Scientist: The target is a bacterial carbamoyl-phosphate synthase (glutamine-hydrolyzing).

Target sequence: MLGICLGHQVVARAFGARTFKLKFGHRGANHPVKDLHTGRVFITSQNHGYAVDPDGLHGGIQVSQVHLNDGTVEGLWHQELPVLTIQYHSEASPGPLDNVYIFDRFLEMVKAHREAR

Starting minibinder: DFRRMVVRIARYLIRRLFPDLSERRVRRALRRVRRAAGSGSMVLLVNEDSFGYIDPSGRRVRLV

Here is the predicted structure of the unmutated complex.
């Protein structure tokens, strides 16, 4: 399962989170996102006025990516199930070079989940 | 812009999961993804043997 943009917020709500209104929103280019698993930072484009509040998340879902400037949630991942979300827009190539590894990690979760069953 | 990004992600995943799928079948699946992404929301369902999405009513749609 891969939730993208508003789909990230749909998945977050399914795992018990709520959303809140950002004071100014995240709009335009040059939004730095940090991957908490690797410590890598990459630049994103964004266009949203609401963010996920991680209070109330349950069922094994965790915050995996944050906005570097304000610490808001930019992505979730699950400890066991192949679930990944991204709030932001990637750059326009077949995956931006900076963060394409995140989708490779997700595919490894998909493979590992089948093998564990 | 959202639709373009979603289609590029979906193409990447489909090509990695189904390397032998014909380009014609890939393009057909991506057209359906593009139409579904029109609301600015996408939840892709990705497995080793299937690819699809969840529609606005919560129904699972299989593309591959």
């Amino acid at each position: 399962m891969l939730g993208i943009c508003l789909g990230h917020q749909v998945v977050a709500r399914a795992f018990g989170a709520r959303t809140f209104k950002l004071k100014f929103g995240h709009r335009g280019a040059n939004h730095p996102v940090k991957d908490l698993h690797t410590g890598r930072v990459f630049i994103t484009s964004q266009n949203h006025g609401y963010a996920v509040d991680p209070d109330g998340l349950h069922g094994g879902i965790q915050v995996s990516q944050v906005h570097l400037n304000d610490g808001t949630v930019e992505g979730l991942w699950h400890q066991e199930l192949p679930v990944l979300t991204i709030q932001y827009h990637s750059e326009a190539s077949p995956g931006p070079l900076d963060n394409v590894y995140i989708f490779d990690r997700f595919l490894e979760m998909v493979k590992a989940h089948r093998e564990a069953r | 812009d959202f639709r373009r990004m979603v289609v590029r992600i979906a193409r990447y995943l489909i090509r990695r999961l189904f390397p032998d799928l014909s380009e014609r079948r890939v393009r057909r699946a991506l057209r359906r993804v593009r139409r579904a992404a029109g609301s600015g929301s996408m939840v892709l369902l990705v497995n080793e043997d299937s690819f699809g999405y969840i529609d606005p009513s919560g129904r699972r749609v299989r593309l591959v």

Colleague: Every structure and outcome here is a computed view of the interface, not a laboratory measurement.

Scientist: The first round makes the binder swaps G40E and V46T. What happens?

Colleague: The pair is computed to be favorable and becomes the baseline. E40 keeps glycine's backbone hydrogen bond to target L6, while T46 touches target V110 as well as F106. Binder D49 also gains a salt bridge to target R114. Neither swap can be credited alone.

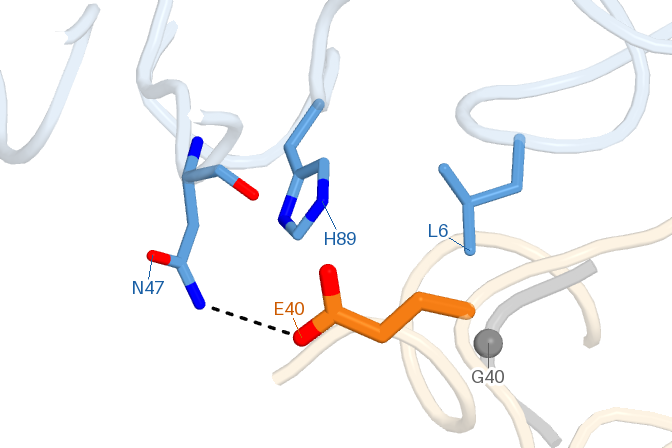
G40E near target L6, N47 and H89, with the old side chain gray, the new one orange and target residues blue. Only one of the repeated predictions is pictured each time, with dashes for its possible hydrogen bonds; some don't hold up in repeat predictions, and the text doesn't count them.

Scientist: What about F2Y with E40D?

Colleague: That is predicted to be strongly deleterious, so the baseline stays. In the first helix, Y2 hydrogen-bonds to the backbone of target I4 but loses phenylalanine's contact with H89. Binder D40 and S41 lose their bonds to the backbone of target L6 and G7, suggesting a loosened interface edge.

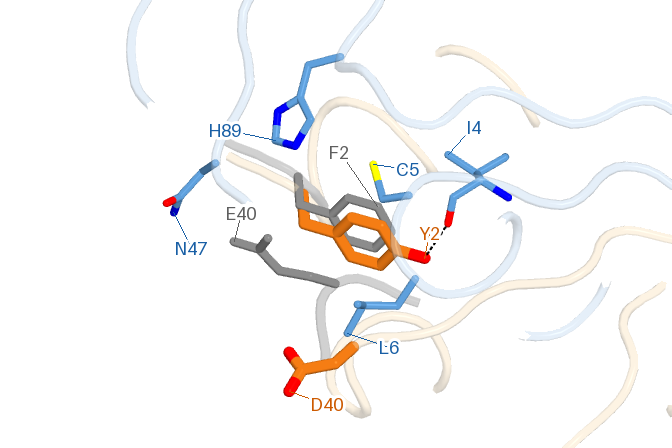
F2Y and E40D beside target I4, C5, L6 and H89.

Scientist: And R8W with Y12F, both in that helix?

Colleague: They are predicted to be neutral and aren't kept. W8 reaches target L97, V100 and F103, where arginine only grazed E91, but F12 lacks the hydroxyl that bonded to target D104. The gain and loss may cancel.

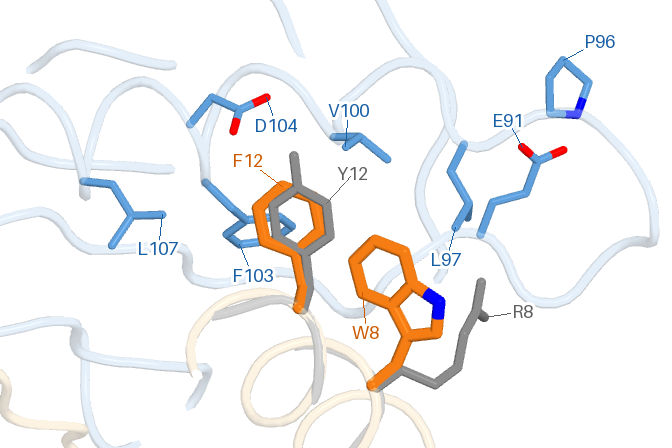
R8W and Y12F with target L97, V100, F103 and D104.

Scientist: How do S39D and V43I fare?

Colleague: This round is predicted to be beneficial, and both swaps carry forward. Loop position 39 hardly meets target L6 either way. On the binder's first strand, I43 retains target M1 and G7 and adds V10, so fuller hydrophobic packing is a plausible contributor.

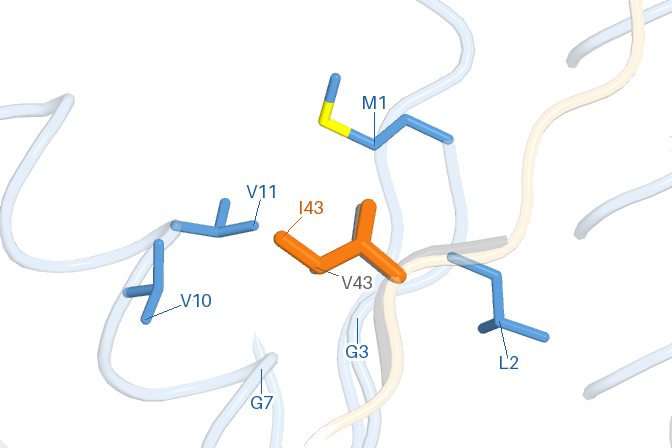
V43I among target M1, G7, V10 and V11.

Scientist: Suppose we make R16K and R60T.

Colleague: The computed result is about the same, and the baseline stands. Binder position 60 has no lasting target contact. K16 still lies against target L107 but drops arginine's salt bridge to D104, suggesting that bridge is dispensable.

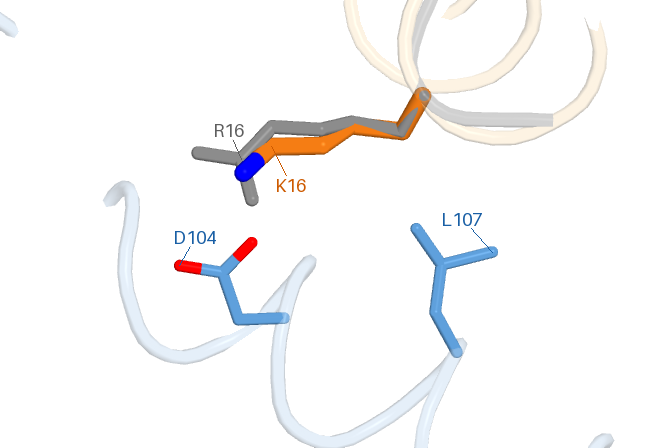
R16K beside target D104 and L107.

Scientist: What do V6E and T46S do?

Colleague: They are computed to be very unfavorable and are discarded. No reliable binding arrangement emerges, so the new contacts are unknown. Binder V6 rested against target I4, and T46 against target F106 and V110. Burying a charge or trimming that packing could each be costly.

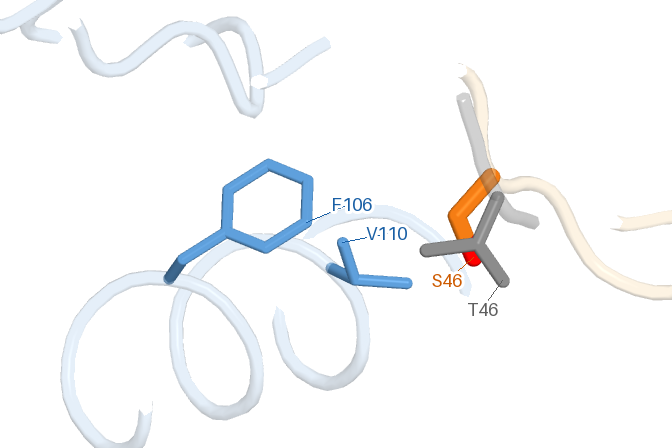
T46S with target F106 and V110.

Scientist: And R16N together with L44F?

Colleague: Strongly deleterious in the prediction, so neither stays. Strand residue F44 preserves leucine's contacts with target L2 and I4, while N16 loses the bridge to target D104. Binder E48 also leaves target K111, and D49 loses its bridge to target R114. Since lysine at 16 was tolerated without a bridge, asparagine's shortness or phenylalanine's bulk seems a likelier cause.

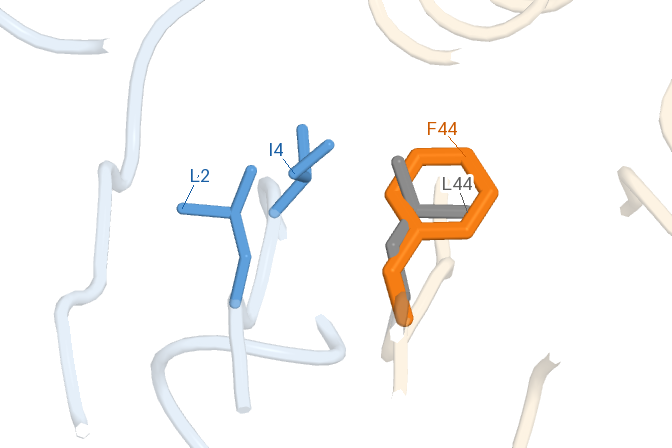
L44F against target L2 and I4.

Scientist: What comes of L45H, T46V and N47D?

Colleague: The trio is predicted to be neutral and is set aside. H45 largely withdraws from target M1, V46 loses target V110, and D47 gives up a backbone hydrogen bond to target R114. The contacts don't explain why this costs so little.

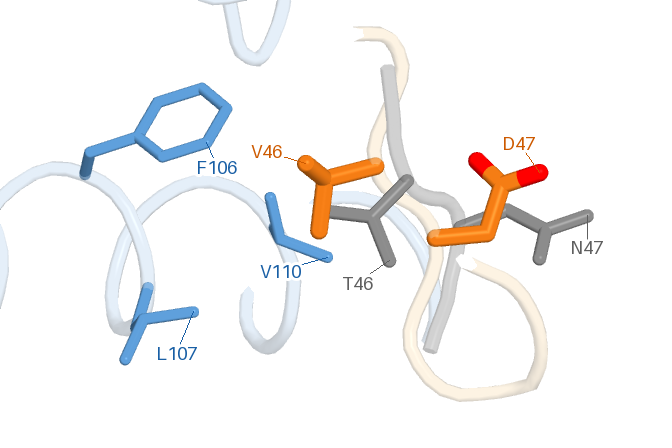
T46V and N47D near target F106, L107 and V110.

Scientist: How about R16M with E48R?

Colleague: That round is computed to be highly unfavorable, leaving the baseline unchanged. M16 keeps target L107 but cannot form a salt bridge to D104. In the binder's loop, R48 loses glutamate's bridge to target R114 and sits near R117, so repulsion between positive charges may contribute.

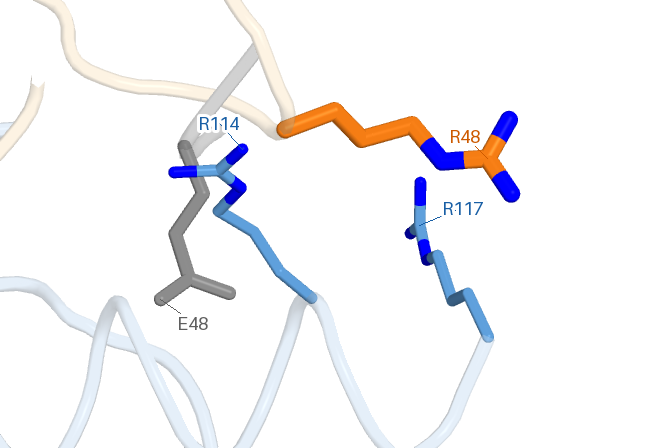
E48R near target R114 and R117, with the old binder laid onto the new pose.

Scientist: Take S41L, E48D and G52S.

Colleague: Together they are predicted to be markedly deleterious and are dropped. D48 bridges to target R114 and R117 but leaves K111, and position 52 stays off the interface. L41 still touches target L6 but lacks serine's hydroxyl for bonding to the G7 backbone. Binder F2 also loses target I4, so the damage may be spread out.

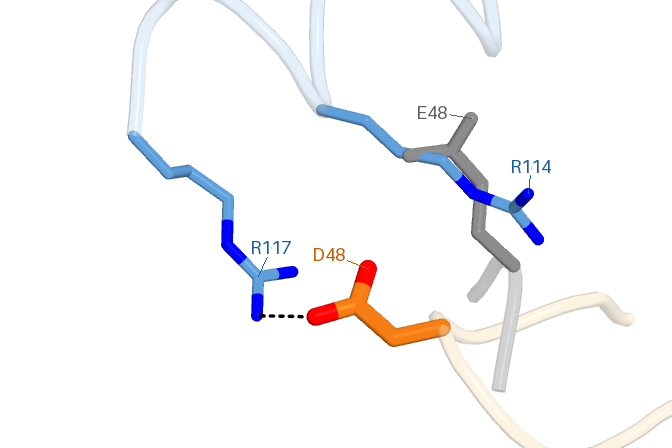
E48D near target R114 and R117, with the old binder superimposed on the new pose.

Scientist: What if R16K comes with L45D and N47R?

Colleague: That combination is computed to be favorable and becomes the baseline. K16 keeps target L107 without the D104 bridge. D45 and R47 only brush target M1, giving up closer packing there and a bond to target R114, respectively. However, binder T46 gains a hydrogen bond to the M1 backbone, and binder Y12 reaches L107. The benefit may come indirectly, through these neighbors.

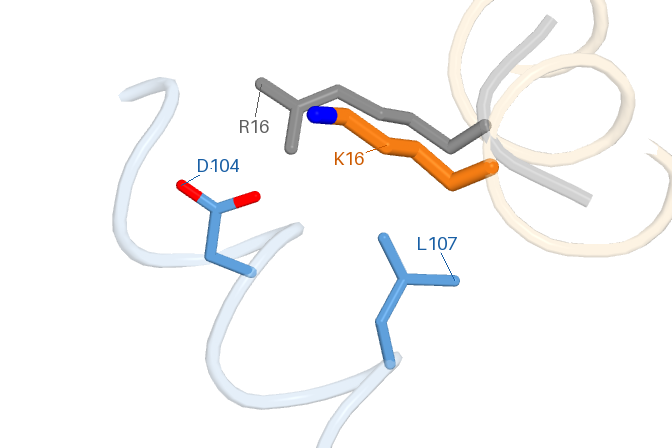
R16K with target D104 and L107.

Scientist: From there, what about R4F and E40F?

Colleague: They are predicted to be strongly deleterious and aren't adopted. Binder position 4 makes no stable target contact. F40 lies against target C5, L6 and H89 but loses glutamate's hydrogen bond to H89. Binder S41 and T46 also lose their bonds to the target backbone, which the added packing apparently doesn't offset.

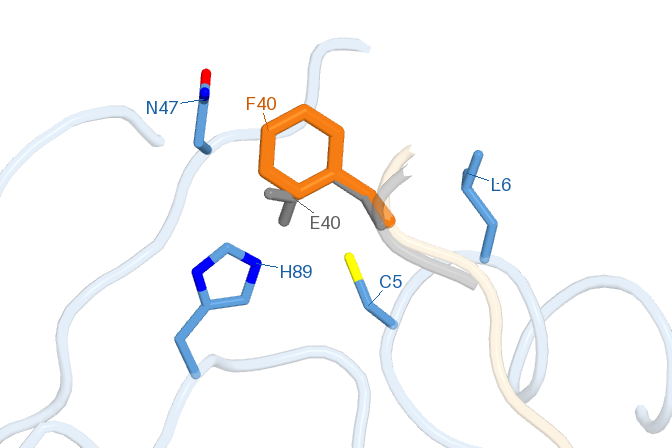
E40F beside target C5, L6 and H89.

Scientist: And E40D paired with T46V?

Colleague: This is computed to be unfavorable, so the baseline holds. The shorter D40 keeps its backbone bond to target L6 but loses H89. V46 retains only target F106, losing M1, V110 and R114. Valine resembles threonine in shape but has no hydroxyl, which may matter here.

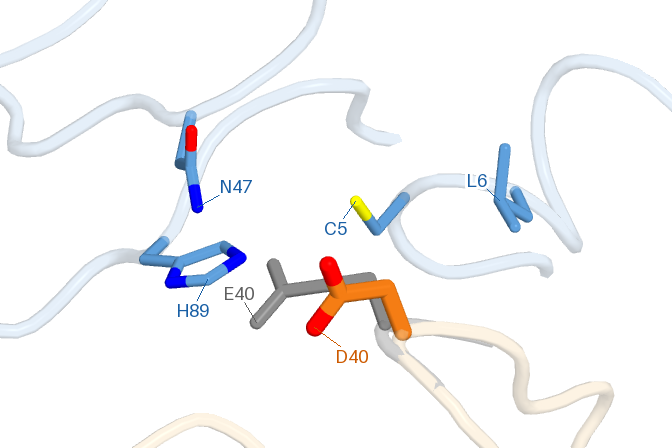
E40D with target C5, L6 and H89.

Scientist: How does E40R with R47N turn out?

Colleague: It is predicted to be neutral and isn't retained. R40 keeps the bond to target L6 and trades H89 for hydrogen bonds to the target's N47, though it approaches the positive target R27. Those effects may balance. The binder's own position 47 goes from marginal contact to none that persists.

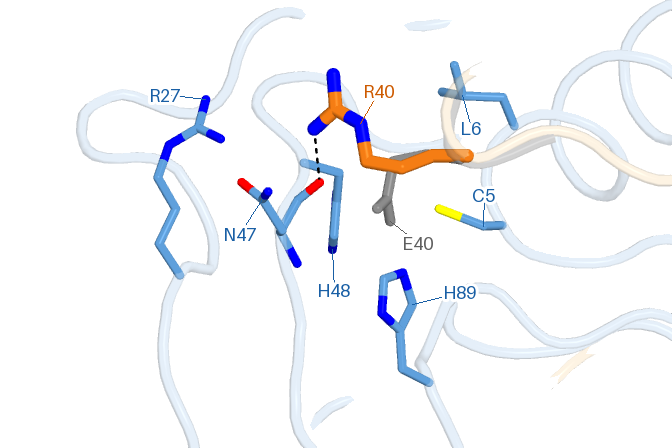
E40R among target L6, R27, N47 and H89.

Scientist: What follows from F2I and D49E?

Colleague: The pair is computed to be very unfavorable and is rejected. I2 keeps target C5 and H89 but loses I4. E49 still touches target R114, yet aspartate's salt bridges to R114 and R117 disappear. Shape and length seem to matter even when hydrophobicity and charge are preserved.

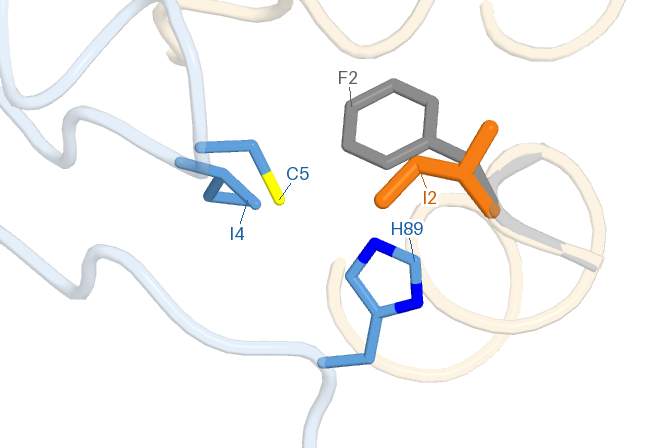
F2I beside target I4, C5 and H89.

Scientist: Consider D45V with T46V.

Colleague: These swaps are predicted to be sharply deleterious and go no further. Position 45 only skims target M1 either way. V46 loses threonine's bonds to target M1 and R114 and its contact with V110, while binder E48 replaces D49 in bridging to R114. The loop may be less well seated.

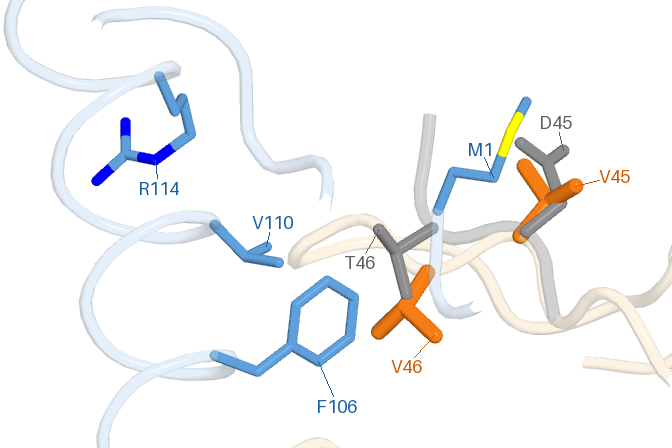
D45V and T46V near target M1, F106, V110 and R114.

Scientist: What about Y12W, D39L and M42F?

Colleague: That round is computed to be highly unfavorable, and none is kept. W12 loses target V100 and the hydrogen bond to D104. F42 keeps its backbone bond to target I4 but loses methionine's packing there, while position 39 remains peripheral. The bulkier rings may fit poorly.

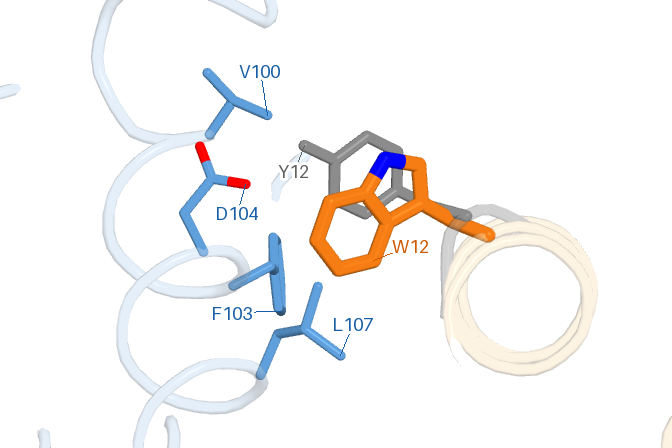
Y12W with target V100, F103, D104 and L107.

Scientist: And E40D with I43L?

Colleague: The predicted effect is neutral, so the baseline remains. D40 loses target H89 but keeps L6. L43 holds target G7 and V10 while losing M1 and V11, and binder I54 picks up M1, perhaps compensating.

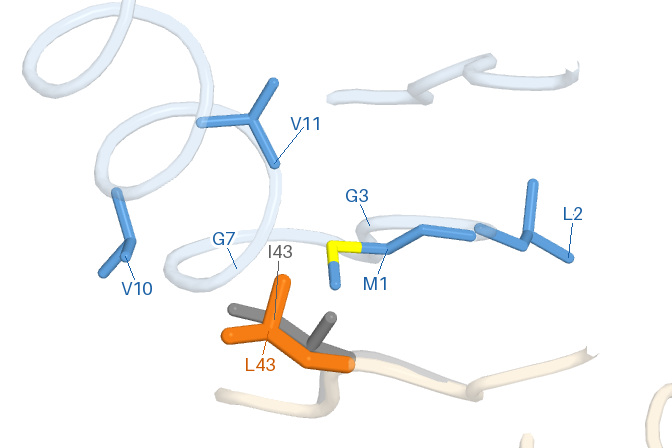
I43L among target M1, G7, V10 and V11.

Scientist: Which design is best overall?

Colleague: The one carrying R16K, S39D, G40E, V43I, L45D, V46T and N47R. It is computed to be far more favorable than the start, with a confidently predicted interface.

Final sequence: DFRRMVVRIARYLIRKLFPDLSERRVRRALRRVRRAAGDESMILDTREDSFGYIDPSGRRVRLV

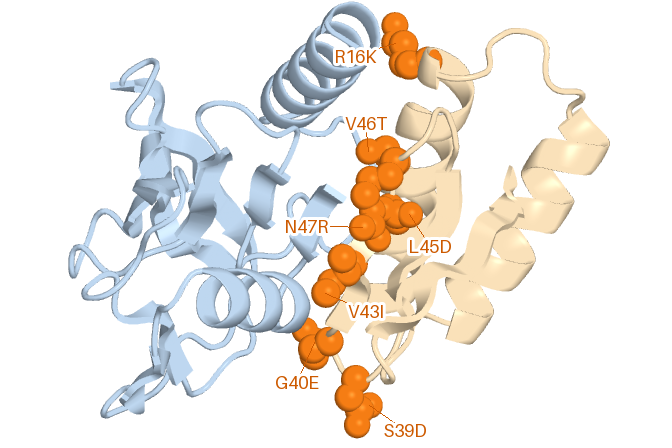
The final complex, with the target pale blue, the binder pale orange and side chains that differ from the start as orange spheres.

Scientist: So what does this target want from a binder?

Colleague: The predictions favor backbone pairing of binder positions 40, 42 and 44 with target L6, I4 and L2, supported by flexible or branched hydrophobic side chains at 42 to 44. They also favor serine at 41, whose bond to target G7 disappears in several unfavorable rounds. Glutamate suits 40, though aspartate and arginine are tolerated in some combinations.

On the binder's helix, they favor F2 against target I4, C5 and H89, and Y12 against target V100 and F103 with its hydroxyl bonded to D104. Binder L13, K16 and L17 cover target L107. In the loop, T46 combines packing with hydrogen bonding, and the acidic D49 pairs with target R114 and R117.

Because the swaps come in groups, the cautions are inferences. The predictions favor avoiding a charge at binder position 6, a positive residue at 48, bulky rings at 40, 42 and 44, tryptophan at 12, and replacements for F2, S41 or D49.